Reading a Nanobody Interface on a Ricin Domain Protein

The target is a RICIN domain-containing protein from Betaproteobacteria, and this sequence may be just one domain of it: MNRIRKPFIAALITLASATAMADTFQTRWEEVTEPLTVNGNSQFTIEDTGEGFIRIKEKFSNNYLNIETGSLKSTNITPGWHSAQWKVIQTGDGWIRLQNRWKPNQYLHVETGSAKAGPIESGWFSAQWKIIK

The starting binder is a nanobody, numbered sequentially rather than by an antibody scheme: EVQLVESGGGLVQAGGSLRLSCAASGSTFSDSYLRWYRQAPGKQRELVASIILGDILNYVDSVKGRFTISRDNAENTLYLQMNSLKPEDTAVYYCWDGDTSDDDYYYWGQGTQVTVSS

Here is the predicted structure of the unmutated complex.
């Protein structure tokens, strides 16, 4: 797997706690130090659908991360849109993947330097996340 | 096999408080999702509150600011603290424990009745 982005620098990513505002998503890929940002927004609230999925809502609007139009966007949704629902898959070592309910081969990642949904290789740290409060 | 047993329900006047408990036996609670659901007479079961990934708290709008979900790892117990209770909170409350990783599974409790009198 030549796409595995293990850090060559033994630097731990230390994030200041953002406990008062919102959840942010930090990728496991150490080359990307900025939190997940979609359309200029990096602060999110997680909603439990009551099923095996979550919605990811912008903190200060009614926009949700979705792939309804084929690419990752943050827009208003209809609550039943599977394109706006994500399965939390634990890696077993403290990180998660976020798999789209509508297109299960698509995962949230930053492999290209910006936030996208798409197919991934299993070793991509760019597709592994921690939720920071 | 995990068994979930709720307790702490009962009859309470509007404005009162109750604390529901859910004890798990046979194994520890999952780290994926822990939930409280409720079902009022004639209505569909609805999500009330959840703990996601051990520490992300989620609430339905109608209970935000009034209800608090928590867990005690040492006691292997899930809690729902219900304050400022309203007649519309009357329902059977269910504990739920589930893992949505590779081998999805979940367990339901048997339920505990909460009745809020006006």
């Amino acid at each position: 797997m030549n796409r595995i982005r293990k850090p060559f620098i033994a630097a731990l990513i230390t994030l200041a706690s953002a406990t008062a505002m919102a959840d942010t998503f930090q990728t496991r890929w150490e080359e990307v130090t900025e939190p997940l940002t979609v359309n200029g927004n990096s602060q999110f609230t997680i909603e439990d659908t009551g099923e095996g999925f979550i919605r990811i809502k912008e903190k200060f609007s009614n926009n949700y991360l979705n792939i309804e139009t084929g690419s990752l966007k943050s827009t208003n949704i209809t609550p039943g849109w599977h394109s706006a629902q994500w399965k939390v898959i634990q890696t077993g070592d403290g990180w998660i993947r976020l798999q789209n309910r509508w297109k299960p081969n698509q995962y949230l990642h930053v492999e290209t330097g910006s936030a996208k949904a798409g197919p991934i290789e299993s070793g991509w740290f760019s597709a592994q996340w921690k939720i920071i409060k | 096999e995990v068994q979930l047993v709720e307790s702490g329900g009962g009859l309470v006047q509007a404005g009162g408080s109750l604390r529901l408990s859910c004890a798990a036996s046979g194994s520890t609670f999952s780290d994926s999702y822990l939930r409280w659901y409720r079902q009022a007479p004639g209505k569909q079961r609805e999500l009330v509150a959840s703990i996601i990934l051990g520490d992300i708290l989620n609430y339905v709008d109608s209970v935000k600011g009034r209800f608090t979900i928590s867990r005690d790892n040492a006691e292997n117990t899930l809690y729902l603290q219900m304050n400022s209770l309203k007649p519309e909170d009357t329902a059977v409350y269910y504990c739920w424990d589930g893992d949505t990783s590779d081998d999805d599974y979940y367990y339901w409790g048997q339920g505990t009745q909460v009745t809020v009198s006006s």

The target's site combines a stretch from Ile46 to Ile54, which includes acidic Asp48 and a glycine-rich loop, with a largely nonpolar patch around Val88, Ile96 and Ile131. All structures and outcomes here are computed predictions, not experimental measurements. Each trial edits the best binder so far, called the parent.

Problem 1. Suppose we make Ser32→Tyr and Tyr33→Trp in CDR1, with Thr100→Val in CDR3. Is that a predicted upgrade for binding?

Solution. Yes, an upgrade, and all three edits carry forward. Tyr32 trades serine's hydrogen bond to target Gln90 for one to the Val88 backbone, and rests against both residues. Trp33 keeps contact with target Asp48 and Ile54, adding a hydrogen bond to Asp48 and reaching Val88. Val100 loses threonine's bond to that backbone. Greater nonpolar coverage may explain the gain, but no edit is isolated.

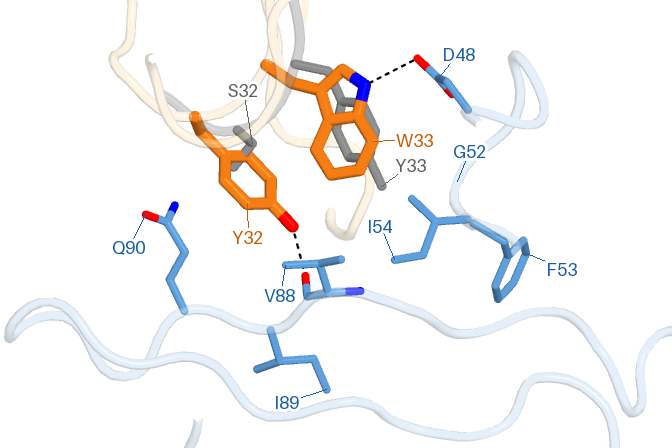
Tyr33→Trp and Ser32→Tyr near target Asp48, Ile54, Val88 and Gln90, with old side chains gray, new ones orange and target residues blue. The close-ups each come from a single predicted structure, whose polar contacts are dashed; the description keeps to bonds found in a majority of the models.

Problem 2. Assuming the Tyr32→Phe, Val100→Tyr variant were built, would it be expected to beat the parent?

Solution. Most likely, yes, and it becomes the parent. Phe32 lacks the hydrogen-bonding hydroxyl but still covers target Val88 and Gln90. Tyr100 extends valine's contact with target Gly52 to Glu51, and the binder shifts. An aromatic ring plausibly suits the exposed backbone of this loop.

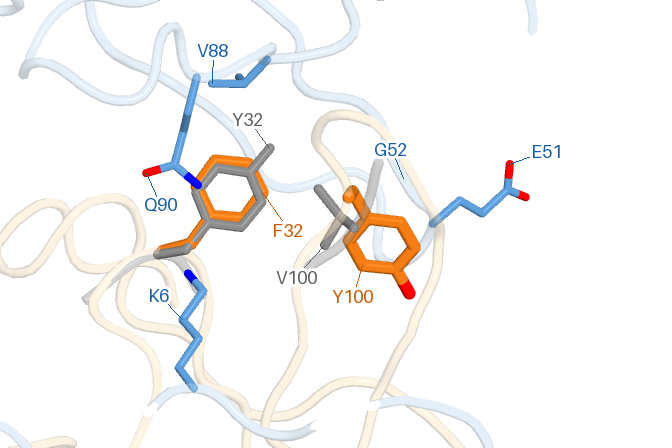
Tyr32→Phe and Val100→Tyr near target Glu51, Gly52, Val88 and Gln90, with the old binder laid onto the new pose.

Problem 3. Is the CDR3 variant Asp104→Asn predicted to bind worse than the parent?

Solution. No, it is about equivalent, and the parent stays. Asp104 only grazes target Lys87, and Asn104 has no consistent partner. This peripheral charge apparently matters little.

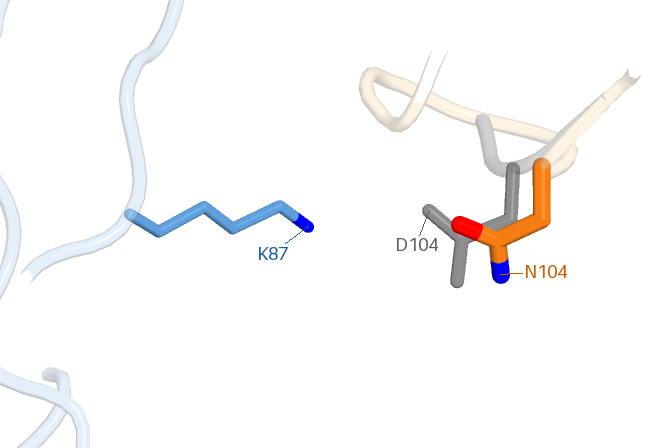
Asp104→Asn beside target Lys87.

Problem 4. Where does Ser50→Arg with Ile52→Asn, both in CDR2, stand against the parent in predicted binding?

Solution. Far behind. In the parent, Ser50 hydrogen-bonds to target Asp48 while Ile52 leans against it. The variant cannot be placed reliably, so any explanation is inference: arginine complements the charge but may be too long for serine's space, and asparagine removes a nonpolar neighbor.

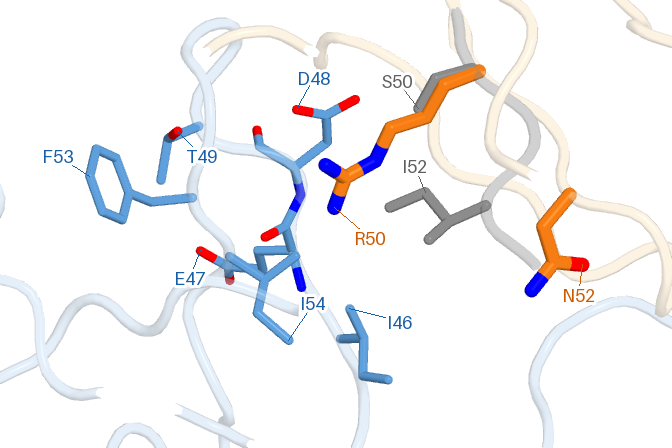
Ser50→Arg and Ile52→Asn near target Glu47, Asp48 and Ile54, with the variant laid onto the parent's pose.

Problem 5. Suppose we swap in Phe32→Ser and, in CDR3, Tyr107→Asn. Do the predictions call that an upgrade?

Solution. No, a large downgrade. Phe32 covers target Val88 and Gln90, while Tyr107 reaches target Met1 and the Arg3 backbone. Neither replacement holds a contact. The binder moves, and a new salt bridge from its Asp103 to target Lys87 evidently fails to compensate.

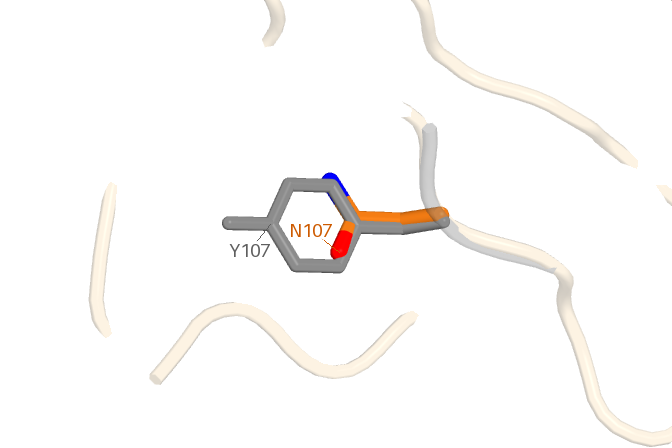
Tyr107→Asn, with the old binder laid onto the new pose and no target residue near enough to draw.

Problem 6. Would a variant carrying Arg35→Tyr in CDR1 be expected to beat the parent?

Solution. Probably not; it falls far short. Arg35 forms a salt bridge with target Asp48 and hydrogen-bonds to the backbone of Gly50 and Glu51. Tyrosine has neither that charge nor that spread of donors, and no dependable pose emerges. This lone edit suggests that the arginine anchors the interface.

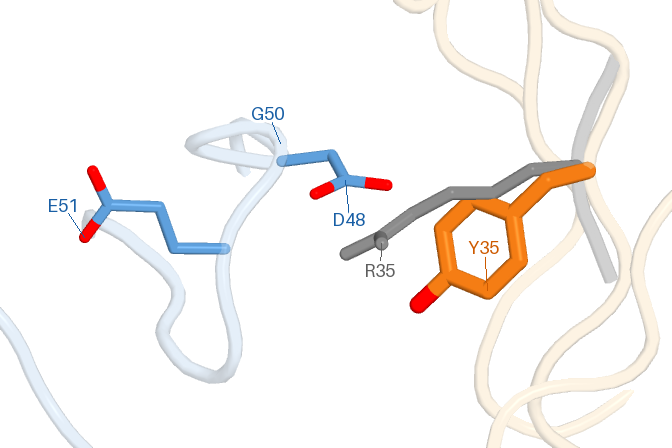
Arg35→Tyr near target Asp48, Gly50 and Glu51, with the variant laid onto the parent's pose.

Problem 7. Is modelled binding worse with Trp33→Asp and, in CDR3, Asp103→Arg?

Solution. Yes, much worse. Trp33 hydrogen-bonds to target Asp48 and also lies against Gly52, Phe53 and Ile54, whereas Asp33 keeps none of this. Position 103, previously without a steady partner, now merely brushes target Glu51 and Gly52. Losing the ring and introducing an acid near target Asp48 are both plausible costs.

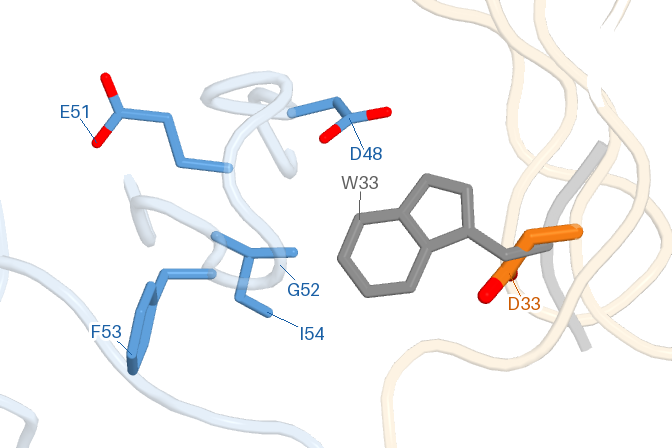
Trp33→Asp near target Asp48, Gly52, Phe53 and Ile54.

Problem 8. Where do the predictions place Asn58→Tyr, in CDR2, relative to the parent?

Solution. Ahead, and the edit is kept. Asn58 hydrogen-bonds to the backbone of target Ile46 and Asp48. Tyr58 gives up those bonds but stays against target Glu47 and Asp48. As the pose adjusts, binder Trp33 reaches target Val88 and binder Ser50 nestles against Asp48. A broad ring and a closer fit seem to outweigh the lost bonds.

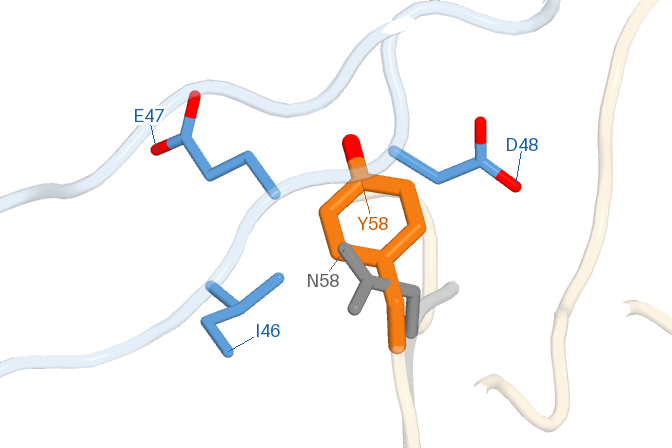
Asn58→Tyr beside target Ile46, Glu47 and Asp48.

Problem 9. Suppose we combine Leu53→Ile and Gly54→Asp in CDR2 with Tyr107→Met. Is that a computed upgrade?

Solution. No, a downgrade. Ile53 retains leucine's contact with target Ile96 and adds Val88. Asp54 skims target Arg5, where glycine had no steady partner. Position 107 has no lasting contact in either this parent or the variant. The contacts do not explain the loss.

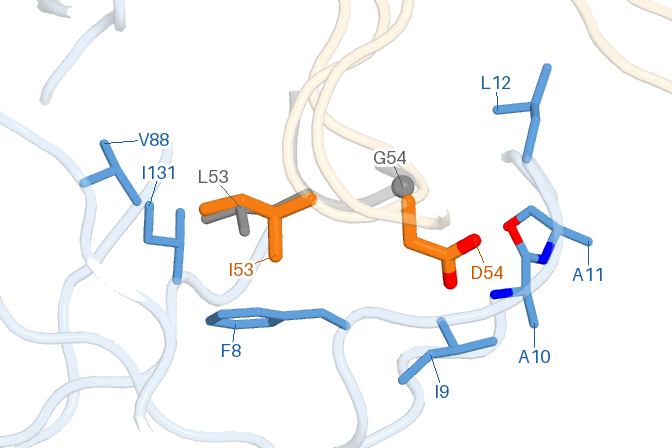
Leu53→Ile and Gly54→Asp near target Val88, Ile131 and Phe8 through Leu12.

Problem 10. Assuming we built Phe32→Leu, Trp33→Tyr and Tyr107→Gln together, should predicted binding beat the parent's?

Solution. Most likely, yes, and this becomes the parent. Leu32 keeps target Val88 but releases Gln90, which binder Asp31 now hydrogen-bonds and binder Leu53 touches. Tyr33 covers target Asp48 and Ile54, less ground than tryptophan, and position 107 stays clear. Smaller side chains may let their neighbors settle better, though no single edit can claim the credit.

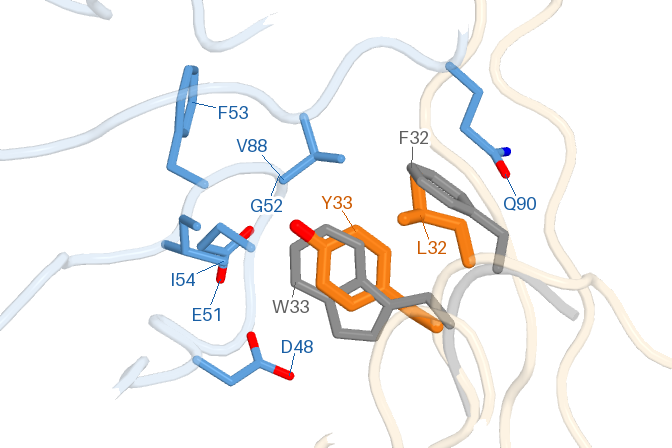
Trp33→Tyr and Phe32→Leu near target Asp48, Ile54, Val88 and Gln90.

Problem 11. Is the Arg35→Met, Ser50→Thr, Tyr58→Asp variant predicted to bind worse than the parent?

Solution. Yes, far worse, with no trustworthy placement. All three parent residues meet target Asp48. Methionine cannot form arginine's salt bridge, threonine adds bulk at serine's hydrogen bond, and aspartate replaces a ring with a charge that target Glu47 and Asp48 could repel. Any of these might contribute.

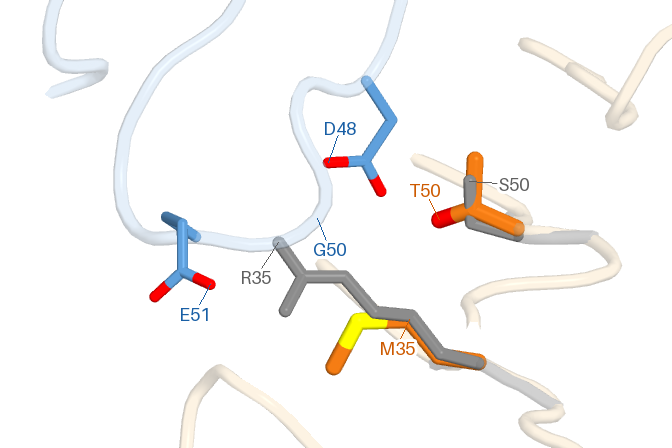
Arg35→Met and Ser50→Thr near target Asp48, Gly50 and Glu51, with the variant laid onto the parent's pose.

Problem 12. Where does modelled binding stand after Asp31→Ser in CDR1, Tyr33→Val and Tyr100→Trp?

Solution. Far behind the parent. Ser31 loses the hydrogen bond to target Gln90, and Val33 scarcely reaches Asp48 and leaves Ile54. Trp100 keeps tyrosine's bond to the target's Glu51 backbone and reaches Ile54 and Val88, but drops a backbone hydrogen bond to Lys87. Its extra bulk apparently cannot replace the CDR1 contacts.

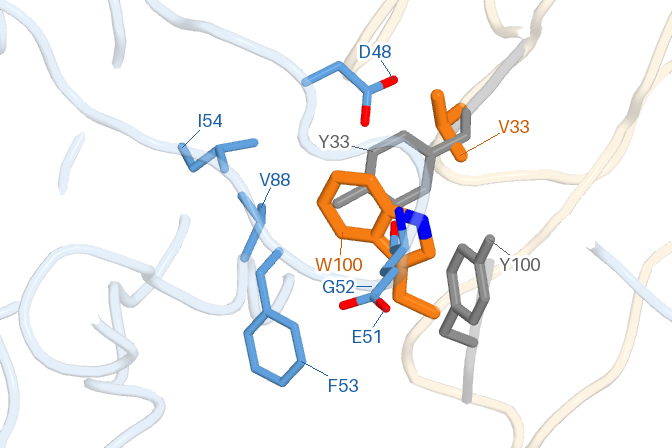
Tyr100→Trp and Tyr33→Val near target Asp48, Glu51, Ile54 and Val88, with the old binder laid onto the new pose.

Problem 13. Suppose we try Leu32→Val, Leu53→Met and Tyr58→Lys. Is an upgrade predicted?

Solution. No, a steep downgrade. Val32 still meets target Val88 and adds Gln90, but Met53 abandons both, keeping Ile96 and gaining Ile131. Lys58 leaves target Glu47 and Asp48 for Ile46, forming no salt bridge despite its charge. Binder Asp31 also loses its hydrogen bond, so the shifted pose may simply fit less well.

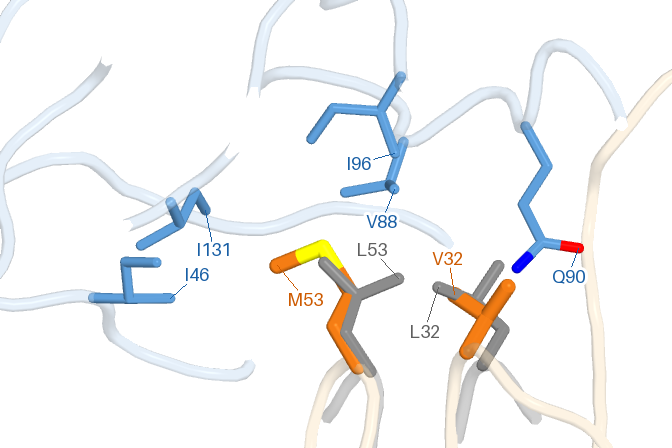
Leu53→Met and Leu32→Val near target Val88, Gln90, Ile96 and Ile131.

Problem 14. Would Ile56→Trp, in CDR2, be expected to beat the parent?

Solution. Probably not; it falls short. Ile56 sits against target Ile46, Ile131 and Lys133. Tryptophan loses Ile131 while spreading toward Asp23 and Thr45, and binder Leu53 slips off target Gln90. The larger ring seems to trade a snug nonpolar fit for more polar surroundings.

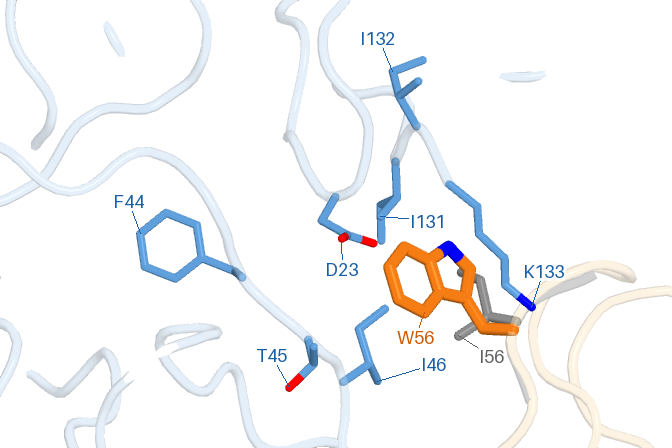
Ile56→Trp near target Asp23, Thr45, Ile46, Ile131 and Lys133.

Problem 15. Is computed binding worse with Leu32→Phe, Arg35→Ser and Ile56→Pro?

Solution. Yes, far worse, and the pose is too uncertain to read. The edits replace residues touching target Val88, Asp48 and Ile131, respectively. Phe32 served in earlier parents, so suspicion falls more on losing arginine's salt bridge, or on proline constraining CDR2.

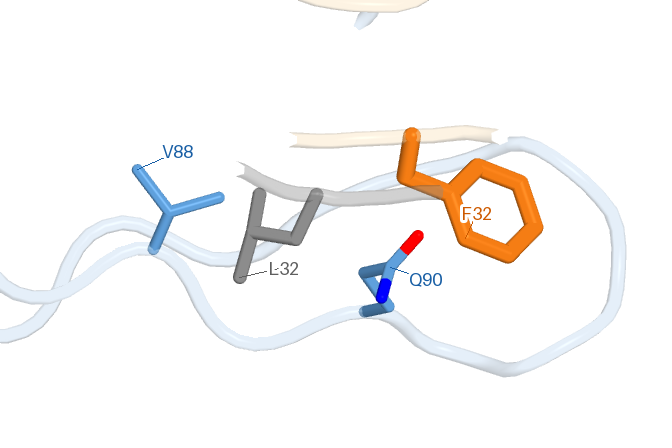
Leu32→Phe near target Val88 and Gln90, with the variant laid onto the parent's pose.

The best design comes from trial 10 and differs from the start by Ser32→Leu, Asn58→Tyr, Thr100→Tyr and Tyr107→Gln. It has a confidently modelled interface and is predicted to bind far better than the start: EVQLVESGGGLVQAGGSLRLSCAASGSTFSDLYLRWYRQAPGKQRELVASIILGDILYYVDSVKGRFTISRDNAENTLYLQMNSLKPEDTAVYYCWDGDYSDDDYYQWGQGTQVTVSS

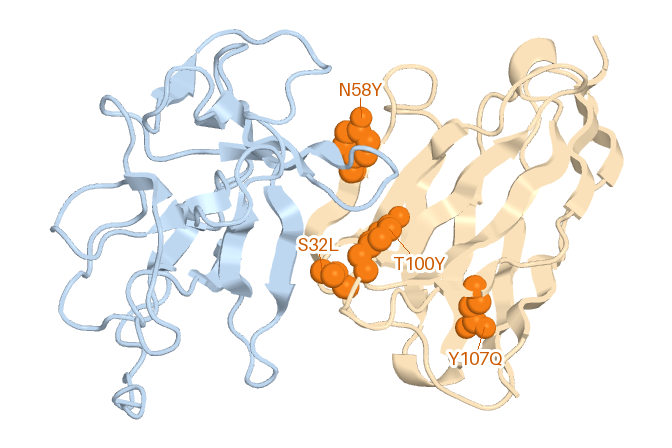
The whole final complex, with the target pale blue, the binder pale orange and side chains that differ from the start as orange spheres.

What does this target want? The predictions favor surrounding its Asp48 with the binder's charged Arg35, small polar Ser50, nonpolar Ile52 and aromatic rings at 33 and 58. They favor binder Tyr100 against the target's glycine-rich loop, and medium-sized hydrophobic residues, Leu32, Leu53 and Ile56, across the patch from target Val88 to Ile131, with binder Asp31 bonding to target Gln90.

They disfavor replacing Arg35 or enlarging position 56 to tryptophan. On the less direct evidence of combined edits, they also discourage bulk at 50, small side chains at 33 and charged ones at 58. Extra contacts alone do not secure better predicted binding; each side chain has to fit alongside its neighbors.